A binder at this site had to cover a largely nonpolar surface, made of aromatic rings, methionines and prolines, while also satisfying the backbone groups and polar side chains scattered through it. Burying the greasy parts is generally favorable, but stripping water from a polar group carries a cost unless it finds a new partner.

The target was an effector binding domain-containing protein from Undibacterium, possibly just one domain of it: MKQQQIAGFYVSGPCVRTTNAAETGPNGRIPGLWGSFFASQPDLSQSMYGVYSHYASDLHGEFNVTAGVKADIDTTPGVHIQSGSYLAFPAQGTMPDAIIQTWQTIWEHFAQQHDYERAYGTDFEEYLGPESGIIYIGIKPRSV

The starting binder was this nanobody: EVQLVESGGGLVQAGGSLRLSCVASGIILKDHVLAWYRQPPGNERDWVATIMWSSTYYADSVKGRFTVSRDNAKNTLYLQMNSLEPEDTATYYCWDYDEGIWGQGTLVTVSS

The two are predicted to dock like this:
Amino acid sequence: MKQQQIAGFYVSGPCVRTTNAAETGPNGRIPGLWGSFFASQPDLSQSMYGVYSHYASDLHGEFNVTAGVKADIDTTPGVHIQSGSYLAFPAQGTMPDAIIQTWQTIWEHFAQQHDYERAYGTDFEEYLGPESGIIYIGIKPRSV
Amino acid sequence: EVQLVESGGGLVQAGGSLRLSCVASGIILKDHVLAWYRQPPGNERDWVATIMWSSTYYADSVKGRFTVSRDNAKNTLYLQMNSLEPEDTATYYCWDYDEGIWGQGTLVTVSS
């Protein structure tokens, strides 16, 4: 993984509100979200994004998920990816397994103490191709 | 010329099955994001299913009954349709998101 500064930008696409607990059960909303995204017949000459935002608290609370493409202007439905510091975790290998494995690495990484912690602003997945993606996790200096 | 050609449509009784094929020429479908859409008579074109690499997504109305798949060796996209209902009557089109092209369509008629 690598620390990067990200200038904020907009992602246009459908959105749902859910929890990690709900997504492990039979009534998870994320598969339907991607269905809605594809139903709109999006232009896939650009990267696809999955954006996690509007956290009620931390990984245990509610959050929004947006499936979309980068937009030149703020749109509805859509989300603004916050400017700031991110850790970039490359996801290499067959999708979706590579993304799933990379989230496991992320959770293990933040289970250890560092000079930074998750910001819980925006986190996002960038899908670059059939075997290539990146997960960006927003970070801030650790509170003592 | 890049073309997508659908086949496998026809008349089938409710509860029956059909398999649609979409064969590409002039392009290689491997790693493309591909979809099936359908247009019921007198209505707008509706999304049915998408295959994105190894992931598949389905409209609620077909989930559990239809399966999208790809055979890269044959350069072909498939739609297996089971437990067909009269509301599945439509012209079915394949769509290649990477190329931005439609096939010509294949008609499926489900009789009661």

All structures and binding effects described here were predicted by computer, and none was measured. Numbering runs sequentially along each chain, without an antibody scheme.

The site comprised a helical face (Pro31, Trp34, Gly35, Phe38, Ala39), a following loop (Gln41 to Ser45), and a patch formed by Met48, Met95, Pro96, Tyr127, Gly129 and Pro130. Each step modified the best design so far.

## Step 1: W53R and Y57N

The CDR2 substitutions W53R and Y57N together ranked far worse than the starting design. The binder's Trp53 had lain against target Met48, Met95, Tyr127, Gly129 and Pro130, while its Tyr57 had met Trp34 and Phe38. The variant could not be placed reliably. Putting charged and polar groups against these nonpolar patches was probably costly, though the blame could not be divided between them.

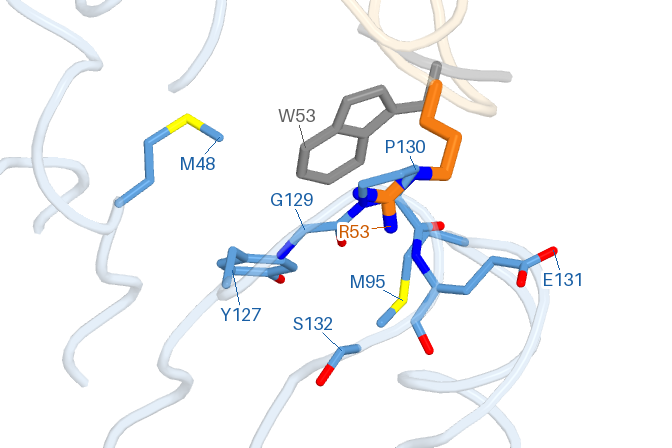
W53R, laid onto the earlier pose near target Met48, Met95, Tyr127 and Pro130, with the old side chain gray, the new one orange and target residues blue. In every panel, a dashed line is a polar contact in that particular model; only those that persist from model to model count as bonds in the text.

## Step 2: T50F

T50F, in CDR2, underperformed badly in silico. The binder's small Thr50 had touched target Phe38, and with phenylalanine there the model found no convincing complex. Binder Trp47, Met52, Tyr57 and Tyr97 already surrounded Phe38, so there may have been no room for another ring.

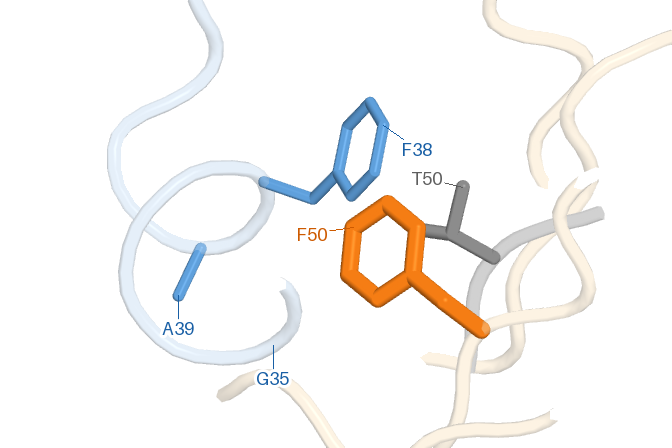
T50F beside target Gly35, Phe38 and Ala39.

## Step 3: Y57M

With Y57M alone, the binder was less likely to bind, by the model. Its Tyr57 had rested on the target helix at Trp34 and Phe38, whereas the methionine variant's placement was uncertain. Methionine is hydrophobic but flexible, which suggested that these aromatic neighbors preferred a flat, rigid partner.

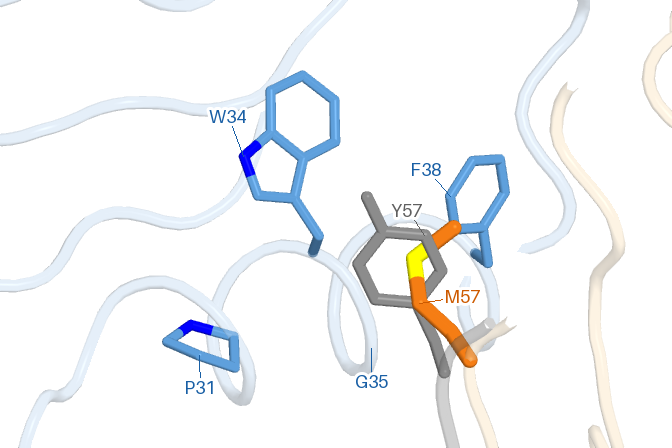
Y57M near target Pro31, Trp34, Gly35 and Phe38.

## Step 4: W53E

W53E was computed to be strongly unfavorable. It replaced the binder's broad CDR2 indole with a carboxylate, and no dependable binding geometry emerged. The target patch around Met48, Met95 and Tyr127 offered little to compensate a buried charge, and nearby target Glu131 may have added repulsion.

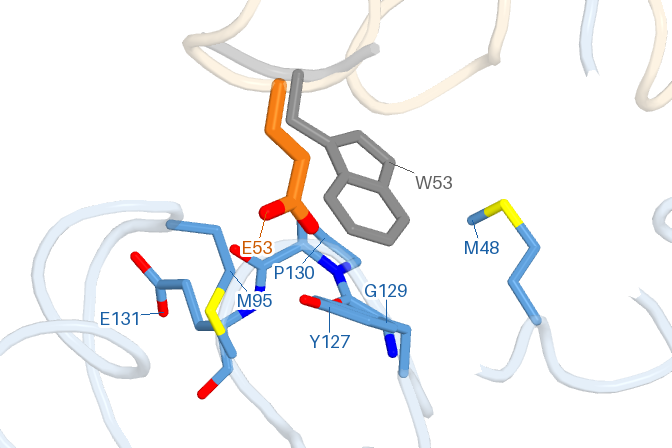
W53E, laid onto the earlier pose, with target Met48, Met95, Tyr127, Pro130 and Glu131.

## Step 5: Y97T

The CDR3 substitution Y97T ranked worse. Binder Tyr97 had hydrogen-bonded to the backbone of target Phe38 and packed against Phe38, Gln41, Pro42 and Leu44, bridging helix and loop. Threonine left the complex poorly defined. It kept a hydroxyl, but presumably was too short to reach the same partner or fill the space.

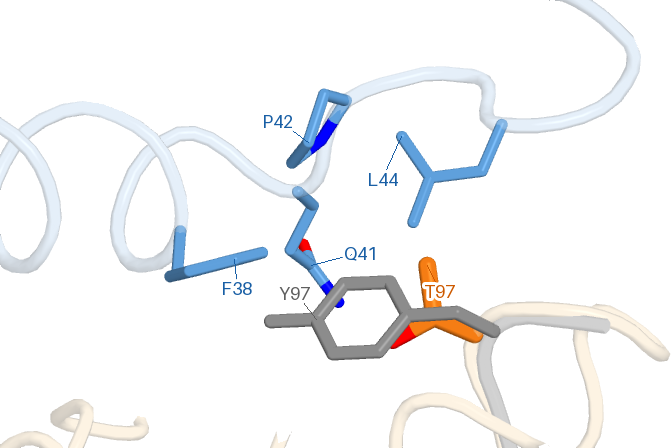
Y97T among target Phe38, Gln41, Pro42 and Leu44.

## Step 6: D31E and S54T

Combining D31E in CDR1 with S54T in CDR2 underperformed in silico. Binder Asp31 had touched target Pro130, and binder Ser54 had hydrogen-bonded to the backbone of target Met95. Both substitutions preserved the chemistry while adding a carbon, yet the model could no longer settle on a pose. Either addition might have crowded this end of the site.

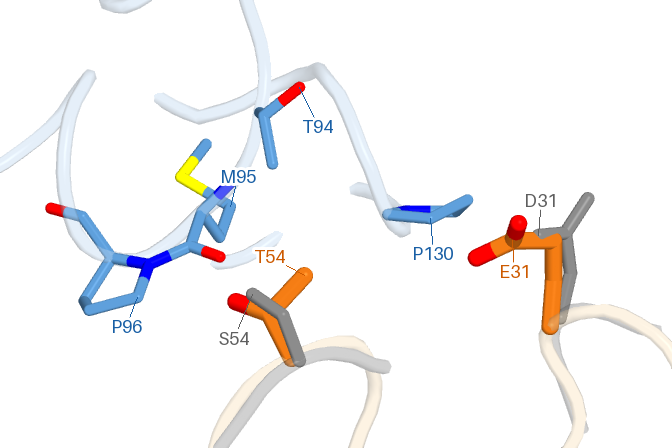
D31E and S54T, laid onto the earlier pose, near target Thr94, Met95, Pro96 and Pro130.

## Step 7: V33L and S54T

V33L in CDR1, paired with S54T, also ranked worse. The binder's Val33 had packed against target Leu44, but the variant gave no trustworthy arrangement in which to examine the longer leucine. S54T was common to this step and the previous one, making its extra methyl beside target Met95 a suspect, although it was never tested alone.

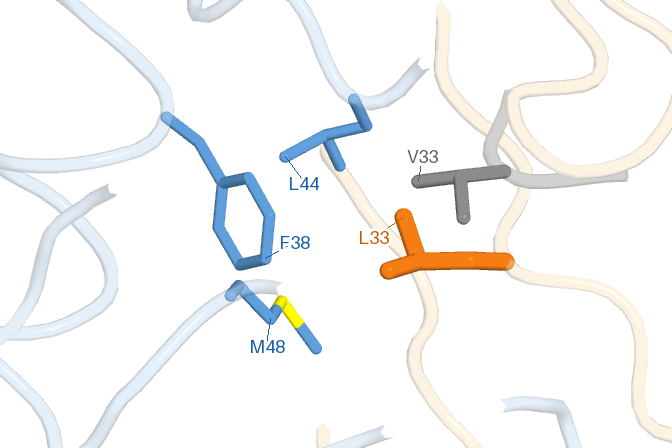
V33L near target Phe38, Leu44 and Met48.

## Step 8: W53A

W53A made the binder far less likely to bind, by the model. Alanine removed the ring that had spanned target Met48, Met95, Tyr127, Gly129 and Pro130, and the predicted docking became unreliable. Since alanine brought no charge, losing the indole's broad surface was the simplest explanation covering alanine, glutamate and arginine alike.

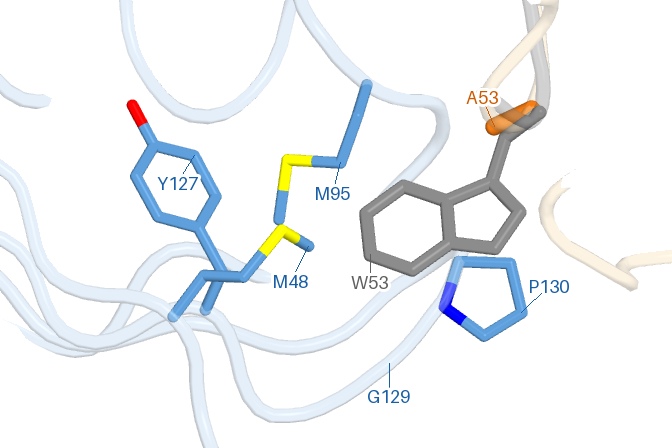
W53A, laid onto the earlier pose, facing target Met48, Met95, Tyr127, Gly129 and Pro130.

## Step 9: L29V

L29V, in CDR1, outperformed the starting design by a wide margin in silico and became the best design so far. Neither leucine nor valine at this binder position touched the target consistently, and the only contact change was that binder Asp31 came away from target Pro130. The contacts therefore did not explain the gain. The smaller, beta-branched residue may have altered how CDR1 folded against the rest of the nanobody.

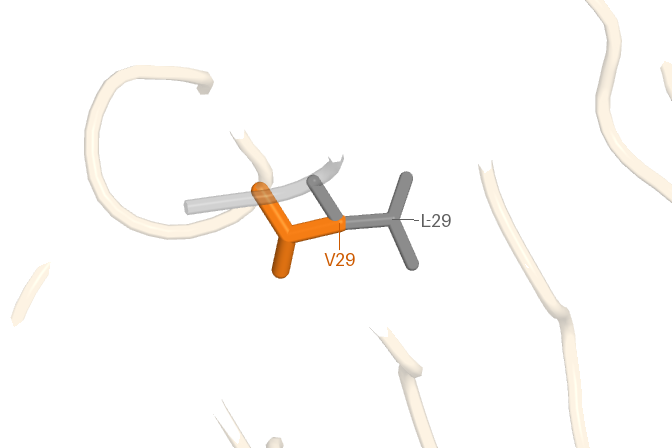
L29V, with no target residue close enough to be drawn.

## Step 10: D98K

Added to the L29V design, D98K in CDR3 ranked better and was kept. Binder Asp98 had only grazed target Leu44 and Ser45, whereas Lys98 packed against Leu44. No salt bridge appeared. A plausible reading was that lysine's long hydrocarbon stem covered the leucine while its charged tip stayed in water, which a short aspartate could hardly do.

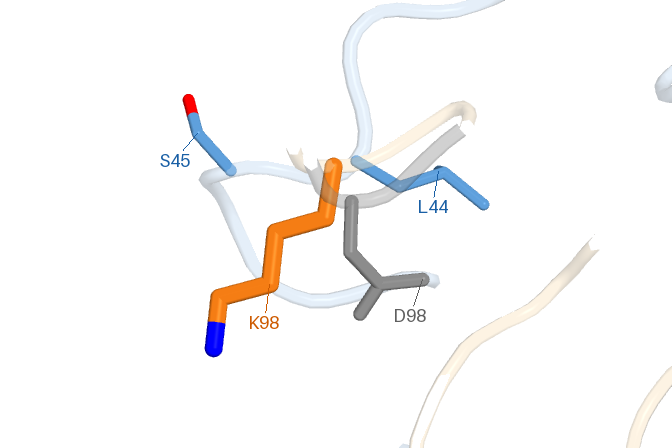
D98K beside target Leu44 and Ser45.

## Step 11: Y57L

Y57L, in CDR2, was computed to be highly unfavorable relative to the best design so far. Binder Leu57 still touched target Trp34 and Phe38 but lacked the tyrosine's contact with Gly35, and binder Trp53 lost its contact with target Met95. New hydrogen bonds, from binder Tyr37 and Ser55 to the backbones of target Ala39 and Met95 respectively, did not compensate. As with methionine, hydrophobicity alone seemed a poor replacement for a flat ring against the helix.

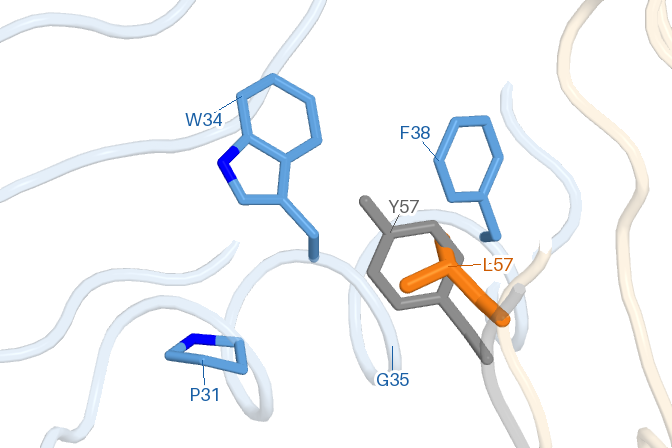
Y57L against target Pro31, Trp34, Gly35 and Phe38.

## Step 12: Y97K

The CDR3 substitution Y97K ranked far worse. In the best design so far, binder Tyr97 retained its original contacts and also formed a backbone-to-backbone hydrogen bond with target Leu44. With lysine, no credible pose was found. Lysine had the length that threonine lacked, but likewise had no ring, and it probably put a charge into the mostly nonpolar space among target Phe38, Pro42 and Leu44.

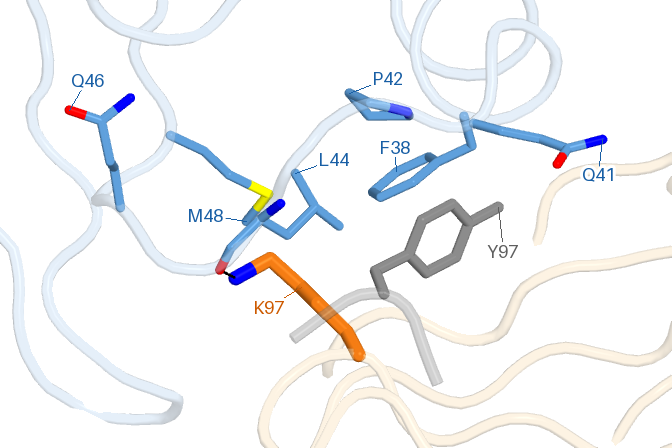
Y97K near target Phe38, Gln41, Pro42, Leu44 and Met48.

## Step 13: T50V

T50V, in CDR2, underperformed the best design so far in silico. Binder Val50 touched target Phe38 just as threonine had, and binder Tyr57 even gained a contact with target Pro31, so the contacts left the decline unexplained. Valine is close to threonine in shape but, like phenylalanine, lacks a hydroxyl. That group may have mattered within the binder or through water.

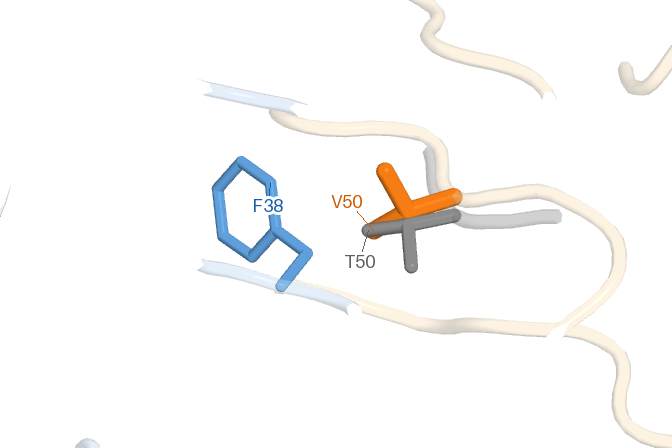
T50V next to target Phe38.

## Step 14: S54G and W95Y

S54G in CDR2 and W95Y in CDR3 were jointly computed to be favorable, and both were carried forward. Binder Tyr95 kept the tryptophan's packing on target Gln41 and added a hydrogen bond to it, a natural pairing of phenol and amide. Binder Gly54 gave up serine's backbone hydrogen bond and only brushed target Met95 and Pro96, while binder Tyr57 lost contact with target Gly35. The gain could have come from the new bond, a freer CDR2 turn, or both.

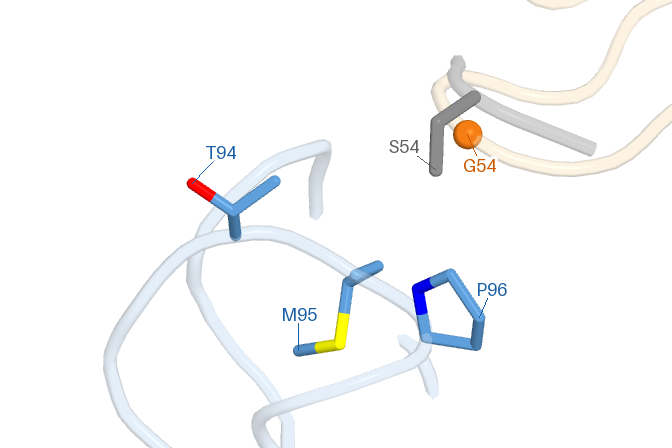
S54G near target Thr94, Met95 and Pro96.

## Step 15: Y97V

Y97V left the new design much less likely to bind, by the model. Of the tyrosine's CDR3 contacts, binder Val97 kept only the packing on target Leu44, losing both hydrogen bonds and the contacts with Phe38, Gln41 and Pro42. Binder Tyr95 also separated from target Gln41, suggesting that the ring at position 97 helped seat its neighbor.

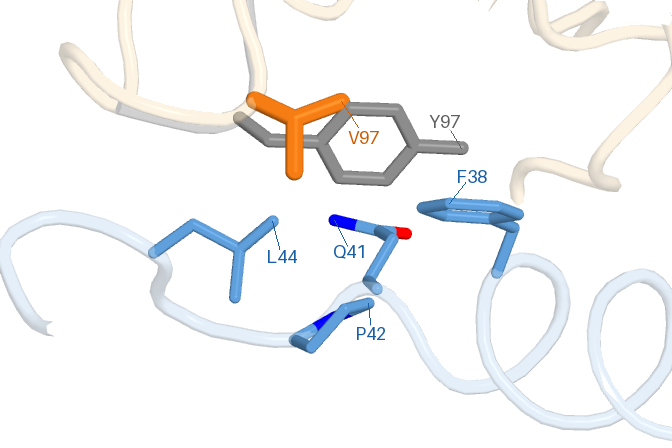
Y97V among target Phe38, Gln41, Pro42 and Leu44.

## What the predictions favored

The best design overall came from step 14 and carried L29V, S54G, W95Y and D98K. It ranked far better than the start, with a confidently predicted interface in which binder Asp31 again touched target Pro130.

Its sequence was: EVQLVESGGGLVQAGGSLRLSCVASGIIVKDHVLAWYRQPPGNERDWVATIMWGSTYYADSVKGRFTVSRDNAKNTLYLQMNSLEPEDTATYYCYDYKEGIWGQGTLVTVSS

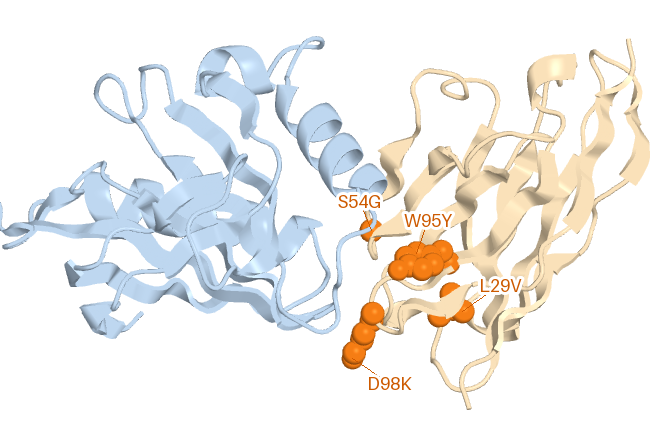
The whole final complex, with the target pale blue, the binder pale orange and the side chains that differ from the start as orange spheres.

The predictions favored large aromatics at three binder positions: Trp53 over the target's Met48, Met95 and Tyr127 patch, Tyr57 against Trp34 and Phe38, and Tyr97 between helix and loop. Target Phe38 was the hub, also met by binder Val33, Thr50, Met52 and framework Trp47, with framework Tyr37 bonding to its backbone.

Around that core, the model preferred valine at binder position 29, a small hydroxyl-bearing residue at 50, and lysine's long stem at 98 against target Leu44. Gly54 and a Tyr95 able to hydrogen-bond with target Gln41 were supported only as a pair. The changes to avoid were replacing any of the three aromatics with a small, aliphatic or charged side chain, enlarging Thr50 or removing its hydroxyl, and, more tentatively, adding bulk at position 54.